# Reading a Nanobody Interface with a DUF1877 Protein

The target is a DUF1877 family protein from Thiotrichales, possibly a single domain of it.

Target sequence: MSLGGDFYALSDQQLEDLLDGALGLAFLYNELDERPRECYSGAEQAWYELTQILGSAMSDYSEQTDAIPEMSQYTWANDVPRLAAELAQMDEADIESRYNSDEMETDLATLKGYIQAVVSFYQRAAQKGDAVLFRVT

Its site combines a helical patch (Trp47, Tyr48, Glu49), strand residues (including Gln64, Thr65, Glu70, Met71 and Val136) and loops carrying Leu3, Gln45, Asp66, Glu103 and Glu105. The binder is a nanobody with three recognition loops, CDR1 to CDR3.

Starting nanobody: QVQLQESGGGLVQPGGSLRLSCIASGRTSRIFVMGWFRQVPGKERTFVSGIFWLNGNAYYVNSVKGRFTISRDRAKNTVYLQMNSLKPEDTAVYYCAARDYRTGATYWGQGTQVTVSS

Modelled complex:
């Protein structure tokens, strides 16, 4: 029993369809012919610590999908290049200054690896003209 | 684990106001969202409002938007619910909840009664 955070690269239309219910979880789980272009799930239980280091760059929108609020964030395709550029500007000193060893259970070296994977994910999404959905499950 | 302690419930007339507080203790570094649920006897608990710990983004069920305001004080590990323009339909036991970002577990307080009656 654990929470994980997943990133999905998808079209604006697919994102709209998820938000209004025309697409369901089967789309996100690759159970349909129509699929997200890319998914990153590598951060596992470290998803929240990762978002704390990435900071406000990740916090454009939130979605409420059940009786207990879930943390879901999305960035429409036209905003993804801005976010990708902001994430790419974060260097190791920025990451180290945001790391809180008293509060975070995942070590810094492991978090740096997750951060690089997410930064690269956003760069690819920007290049492809995709939106990005971050979903905690 | 995480322990939650609520306060601030009571009896108020329609149109009145109350402020609920909930103090978290224990492994509070695990909390990524806190919120309030309410329960009318014979019915299931229902979501009222929540707030994300990192960025302070707040969420509300439609029936309370514009009347209730959730806030948090990270230094005190406390979440607040300011309830204005109270209606008889708001009468319920209000429960504080907090969610652990690694396990997904939800921790609950004991509840505080809110009664809105003329």
């Amino acid at each position: 029993m654990s929470l994980g955070g997943d990133f999905y690269a998808l079209s604006d239309q697919q994102l709209e369809d998820l938000l209004d219910g025309a697409l369901g979880l089967a789309f996100l789980y690759n159970e349909l012919d129509e699929r997200p272009r890319e998914c990153y799930s590598g951060a596992e239980q470290a998803w929240y610590e990762l978002t704390q280091i990435l900071g406000s760059a990740m916090s454009d929108y939130s979605e409420q999908t059940d009786a207990i609020p879930e943390m879901s964030q999305y960035t429409w395709a036209n905003d993804v290049p801005r976010l990708a550029a902001e994430l790419a500007q974060m260097d190791e000193a920025d990451i180290e200054s945001r790391y809180n060893s008293d509060e975070m259970e995942t070590d810094l070296a492991t978090l740096k690896g997750y951060i690089q994977a997410v930064v690269s994910f956003y760069q690819r999404a920007a290049q492809k003209g995709d939106a990005v959905l971050f979903r905690v499950t | 684990q995480v322990q939650l302690q609520e306060s601030g419930g009571g009896l108020v007339q329609p149109g009145g106001s109350l402020r609920l507080s909930c103090i978290a203790s224990g492994r509070t570094s695990r909390i990524f969202v806190m919120g309030w649920f309410r329960q009318v006897p014979g019915k299931e608990r229902t979501f009222v409002s929540g707030i994300f710990w990192l960025n302070g983004n707040a969420y509300y069920v439609n029936s309370v938007k514009g009347r209730f305001t959730i806030s948090r004080d990270r230094a005190k590990n406390t979440v607040y619910l300011q309830m204005n323009s109270l209606k008889p339909e708001d009468t319920a036991v209000y429960y504080c909840a907090a969610r652990d970002y690694r396990t997904g577990a939800t921790y609950w307080g004991q509840g505080t009664q809110v009664t809105v009656s003329s």

Numbering runs sequentially along each chain and follows no antibody scheme. All structures and binding outcomes here are predicted, not measured. Each mutant is built from and compared with the incumbent, the best design so far.

## 1. R30H

Q: What does R30H do in the binder's CDR1?

A: The mutant is inferior by the score, so the starting design stays. Neither version has a reliable placement on the target, so contacts cannot explain the cost of trading a positive arginine for a mostly neutral histidine.

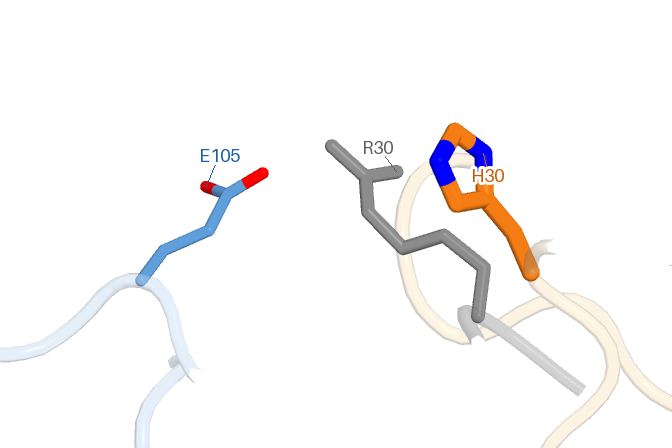
R30H near target Glu105, with the old side chain gray, the new one orange and the target blue. In every panel, a dashed line is a polar contact in that particular model; the text follows the consensus of the predictions, so the two can differ.

## 2. S29Y

Q: How does S29Y, one position earlier in CDR1, fare?

A: It gives a better predicted binder, which becomes the incumbent. The nanobody now takes a defined position, with Tyr29 lying against target Glu103 and Glu105 and hydrogen bonding to the latter. Tyrosine probably suits this acidic loop because it carries a hydroxyl farther out than serine and adds a ring for packing.

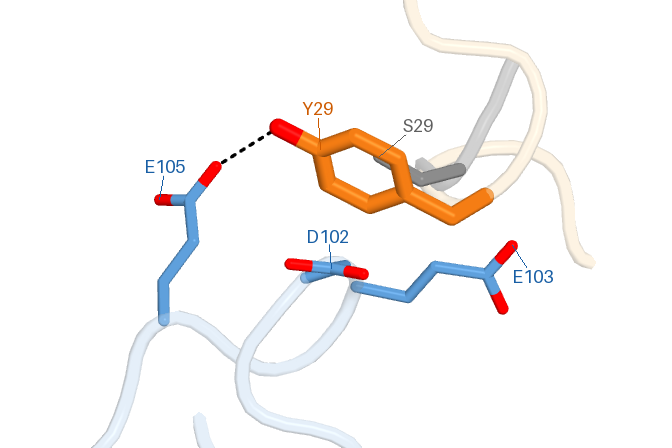
S29Y beside target Asp102, Glu103 and Glu105.

## 3. G104D

Q: What happens when G104D adds an acid to CDR3?

A: The score is essentially unchanged, and Gly104 stays. Glycine only grazes target Leu3, whereas aspartate rests against it. Meanwhile, binder Arg102 loses its backbone hydrogen bond to Leu3, so gain and loss may cancel.

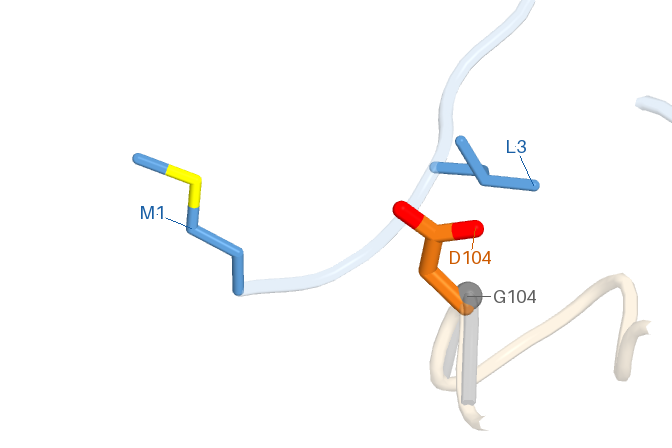
G104D with target Met1 and Leu3.

## 4. D100M

Q: What follows from D100M, a nonpolar swap in CDR3?

A: Predicted binding is far poorer, and Asp100 is retained. The aspartate makes only glancing contact with target Leu3, yet the methionine mutant cannot be placed reliably. Target contacts do not explain this; perhaps Asp100 supports the shape of CDR3.

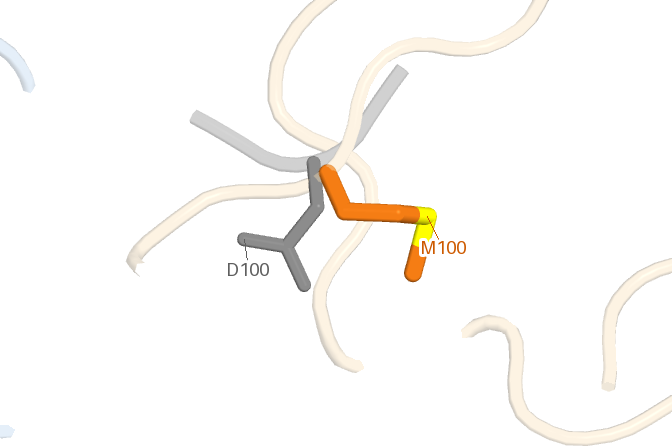
D100M, with no target residue close enough to be drawn.

## 5. F32Y

Q: How does F32Y, which adds a hydroxyl in CDR1, compare?

A: It is about level with the incumbent, which keeps Phe32. Both rings nestle among target Leu3, Trp47, Tyr48 and Met71. Tyrosine adds a hydrogen bond to target Glu70 without evident benefit, possibly because the polar groups must shed water to form it.

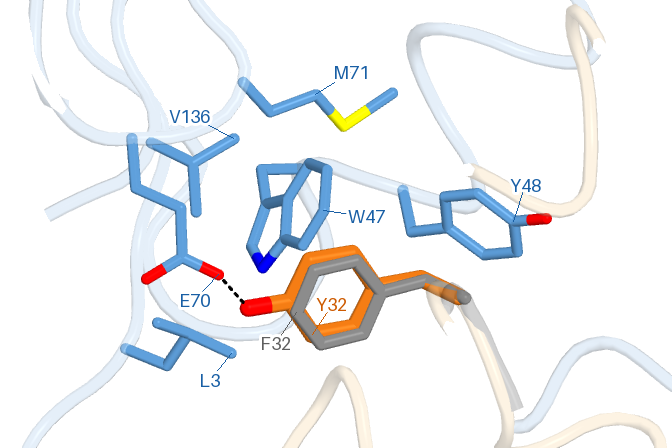
F32Y among target Leu3, Trp47, Tyr48, Glu70, Met71 and Val136.

## 6. Y101A

Q: What is the effect of Y101A in CDR3?

A: The mutant is far inferior by the score and is dropped. Tyr101 lies along target Trp47, Tyr48 and Glu49, with a hydrogen bond to Glu49 and a backbone hydrogen bond to Trp47. With alanine, no dependable complex emerges. A methyl group presumably cannot replace the ring and hydroxyl on this helix.

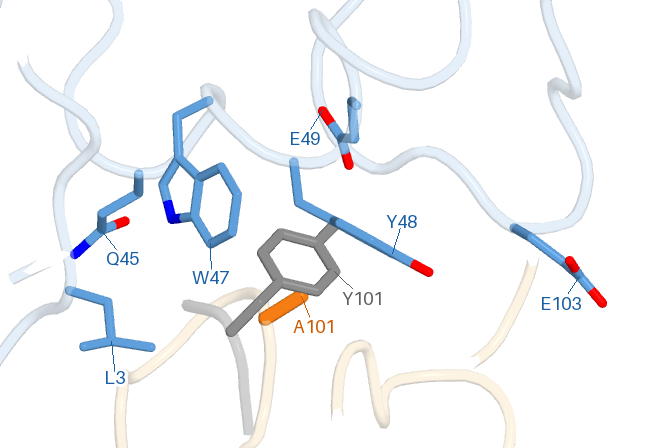
Y101A with target residues including Trp47, Tyr48 and Glu49.

## 7. N55Q+R102Y

Q: How does N55Q+R102Y, spanning CDR2 and CDR3, perform?

A: The pair is superior by the score, and both swaps are carried forward. Asn55 hydrogen bonds to target Gln64, while Gln55 finds no consistent partner. Tyr102 preserves arginine's packing against target Gln45 and Glu105 and the backbone hydrogen bond to Gln45. It gives up salt bridges to Glu49 and Glu105 and hydrogen bonds to Leu3 and Thr106.

Elsewhere, binder Arg30 now meets target Glu105, and binder Arg99 meets target Leu3. With so much polar bonding lost, the contacts do not readily explain the gain, and neither swap can be credited alone.

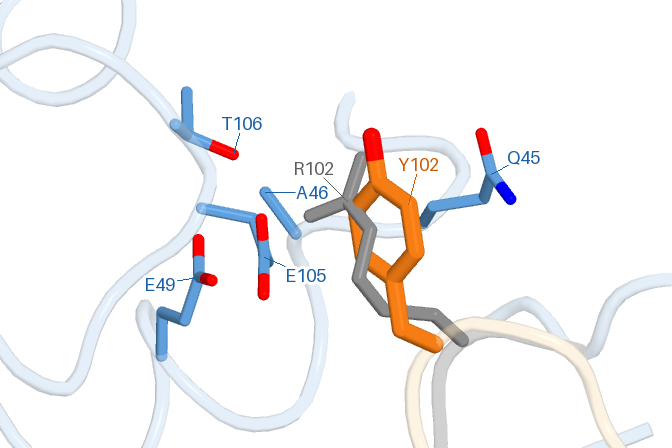
R102Y near target Gln45, Glu49, Glu105 and Thr106.

## 8. Y59F+G104L

Q: What comes of Y59F+G104L, in CDR2 and CDR3 respectively?

A: The result is a poorer predicted binder, so neither swap is kept. Tyr59 rests on target Asp66, which phenylalanine scarcely reaches. Leu104 presses on target Leu3 where glycine only brushes the start of the target chain, but binder Phe32 and Arg99 lose their Leu3 contacts. Crowding by leucine, the missing hydroxyl or both could be responsible.

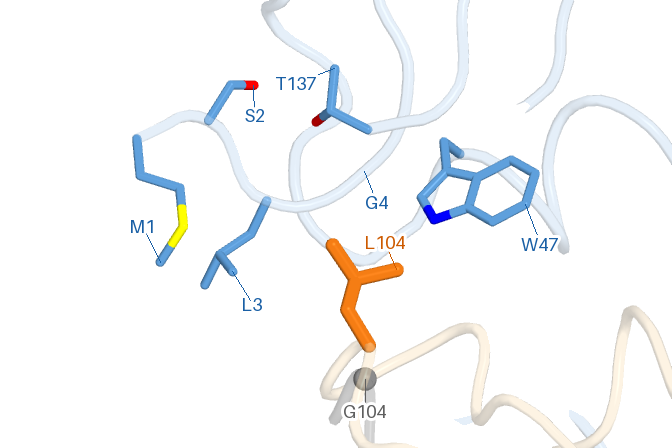
G104L with target residues including Met1, Ser2, Leu3 and Trp47.

## 9. R99A+Y101H

Q: Where does the CDR3 mutant R99A+Y101H stand?

A: By the score it is far inferior, and the incumbent holds. Arg99 contacts target Leu3 and forms a salt bridge with Glu70, while Tyr101 covers the target's helical patch. The mutant has no trustworthy placement. Alanine removes the charge and histidine lacks tyrosine's reach, but their separate effects are unknown.

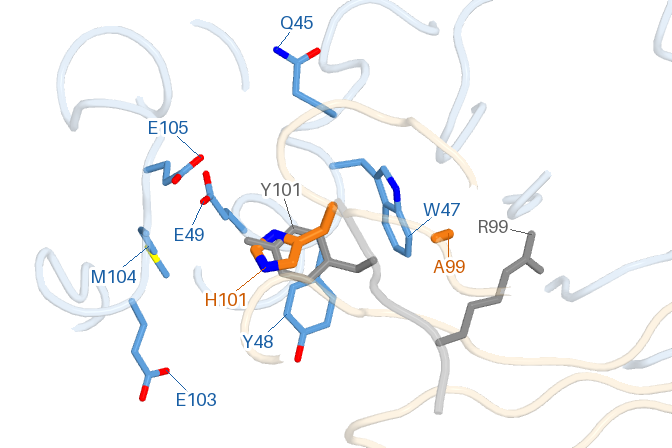
R99A+Y101H with target residues including Gln45, Trp47, Tyr48 and Glu49.

## 10. Y29R

Q: What happens when Y29R brings a positive charge to CDR1?

A: It yields a much poorer predicted binder, and Tyr29 stays. Tyrosine leans on target Glu103 and hydrogen bonds to Glu105; with arginine, the whole complex becomes uncertain. Although opposite charges attract, this spot appears to favor tyrosine's shape and hydroxyl over a flexible cation.

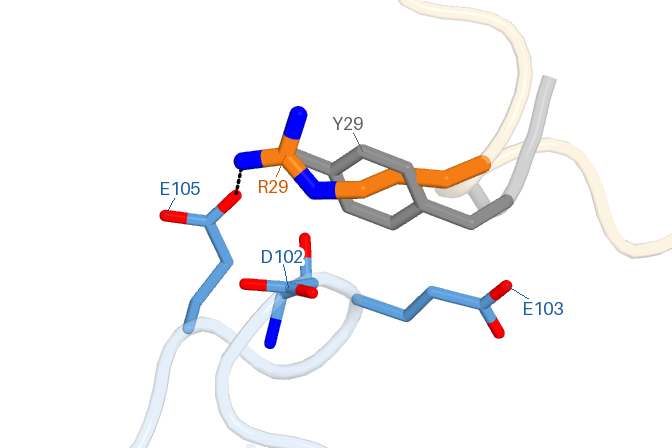
Y29R beside target Asp102, Glu103 and Glu105.

## 11. Y29R+Y102H

Q: How does Y29R+Y102H, across CDR1 and CDR3, turn out?

A: It too is far inferior by the score and is set aside. In the incumbent, both tyrosines engage target Glu105, with Tyr29 also on Glu103 and Tyr102 on Gln45. The mutant finds no convincing position. Since Y29R alone does the same, little can be learned about His102.

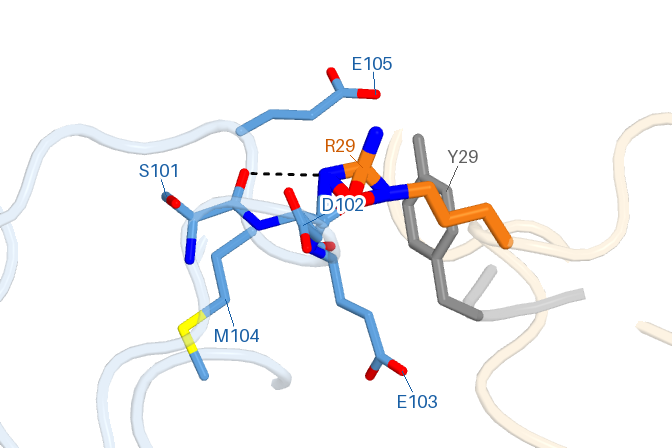
Y29R alongside target Ser101 through Glu105.

## 12. N57Y

Q: What does N57Y do in CDR2?

A: This mutant is a far better predicted binder and takes over as incumbent. Asn57 contacts only target Gln64, whereas Tyr57 stretches across Gln64, Thr65 and Asp66 and hydrogen bonds to Asp66. Binder Phe52 also gains contact with target Gln64 and Thr65, and binder Phe32 with target Val136. The broad ring seems to cover the strand and help seat the other aromatics.

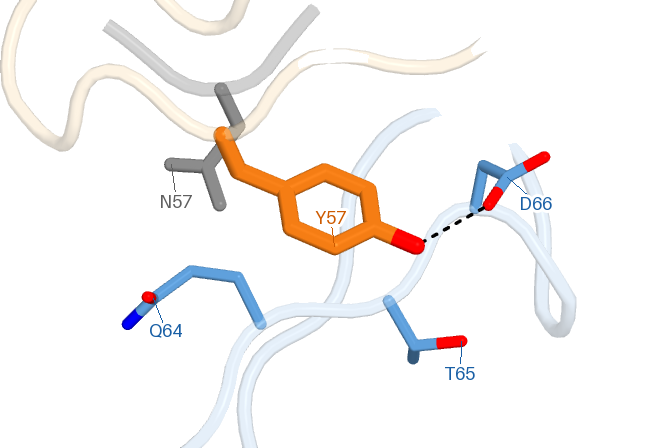
N57Y against target Gln64, Thr65 and Asp66.

## 13. Q55N+Y102R

Q: What results when Q55N+Y102R restores starting residues in CDR2 and CDR3?

A: Predicted binding is poorer, so Gln55 and Tyr102 remain. In this incumbent, Gln55 touches target Gln64 and hydrogen bonds to Gln73; Asn55 bonds to Gln64 instead. Arg102 recovers its salt bridges to target Glu49 and Glu105, and binder Tyr29 and Leu54 gain some packing.

However, binder Phe52 loses contact with target Gln64 and Thr65, and Tyr57 loses its bond to Asp66. These CDR2 losses may outweigh the restored charge pairs, though they cannot be assigned to either swap.

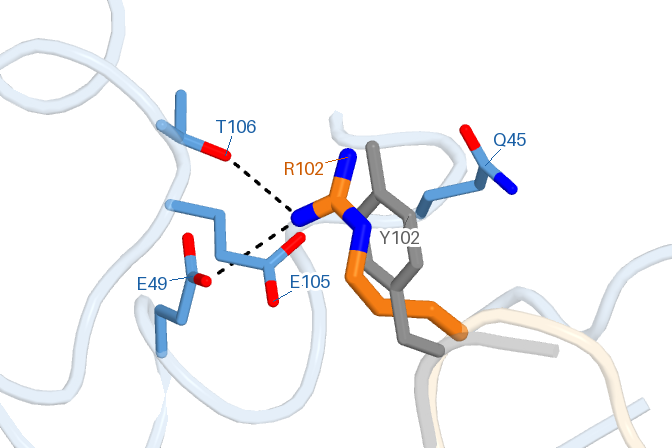
Y102R near target Gln45, Glu49, Glu105 and Thr106.

## 14. Y29S+Y102R

Q: How does Y29S+Y102R, restoring starting residues in CDR1 and CDR3, compare?

A: It is inferior by the score, leaving the incumbent in place. Ser29 still touches target Glu103 but lacks tyrosine's hydrogen bond to Glu105. Arg102 again pairs with target Glu49 and Glu105, and binder Arg27 also bridges to Glu105, while binder Arg99 loses target Leu3. The extra salt bridges apparently fail to compensate, although the two swaps cannot be separated.

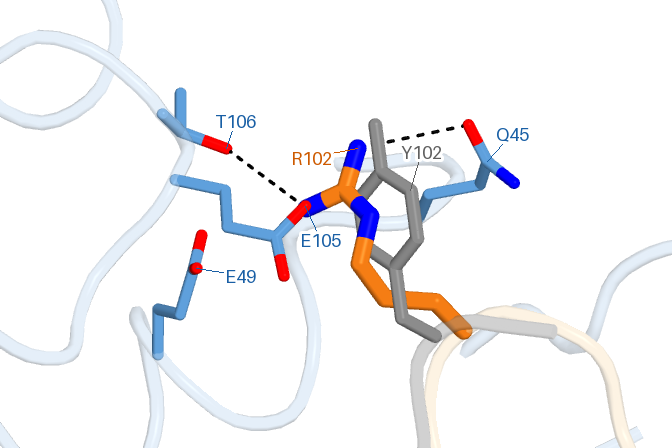
Y102R with target Gln45, Glu49, Glu105 and Thr106.

## 15. F32L

Q: What is the effect of F32L, an aliphatic swap in CDR1?

A: The mutant is a far poorer predicted binder, and Phe32 is kept. Its ring sits among target Leu3, Trp47, Tyr48, Met71 and Val136, whereas leucine leaves the nanobody without a reliable placement. Because tyrosine is tolerated in an earlier incumbent, this pocket probably needs a large, flat ring and not simply a nonpolar group.

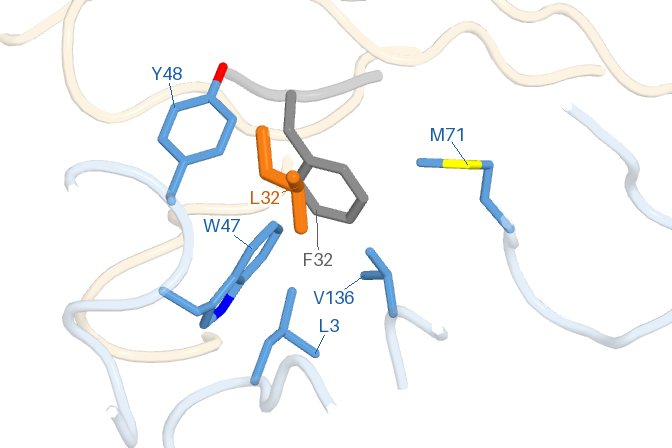
F32L among target Leu3, Trp47, Tyr48, Met71 and Val136.

## The resulting design

The best design carries S29Y+N55Q+N57Y+R102Y. It is a far better predicted binder than the start, with a confidently modelled interface.

Final sequence: QVQLQESGGGLVQPGGSLRLSCIASGRTYRIFVMGWFRQVPGKERTFVSGIFWLQGYAYYVNSVKGRFTISRDRAKNTVYLQMNSLKPEDTAVYYCAARDYYTGATYWGQGTQVTVSS

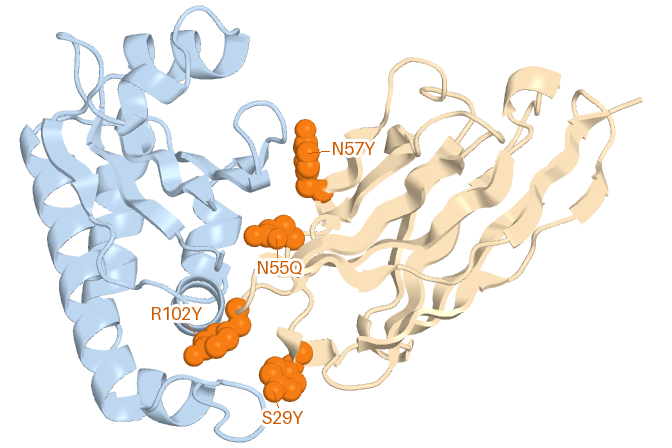
The final complex, with the target pale blue, the binder pale orange and side chains that differ from the start as orange spheres.

## What this target wants

The predictions favor aromatic side chains across all three binder loops. Position 32 suits phenylalanine or tyrosine in the hydrophobic pocket. Tyrosines at 29, 57 and 101 combine packing with hydrogen bonds to target Glu105, Asp66 and Glu49, respectively. Gln55 and Tyr102 are favored as a pair. Asp100 is worth keeping despite its minimal contact, as are Arg30 and, on evidence from paired swaps, Arg99 and Tyr59.

The predictions disfavor leucine at 32, alanine at 101, methionine at 100 and arginine at 29, and show no benefit from enlarging Gly104. On this acidic site, they favor keeping well-packed tyrosines over trading them for positive charge.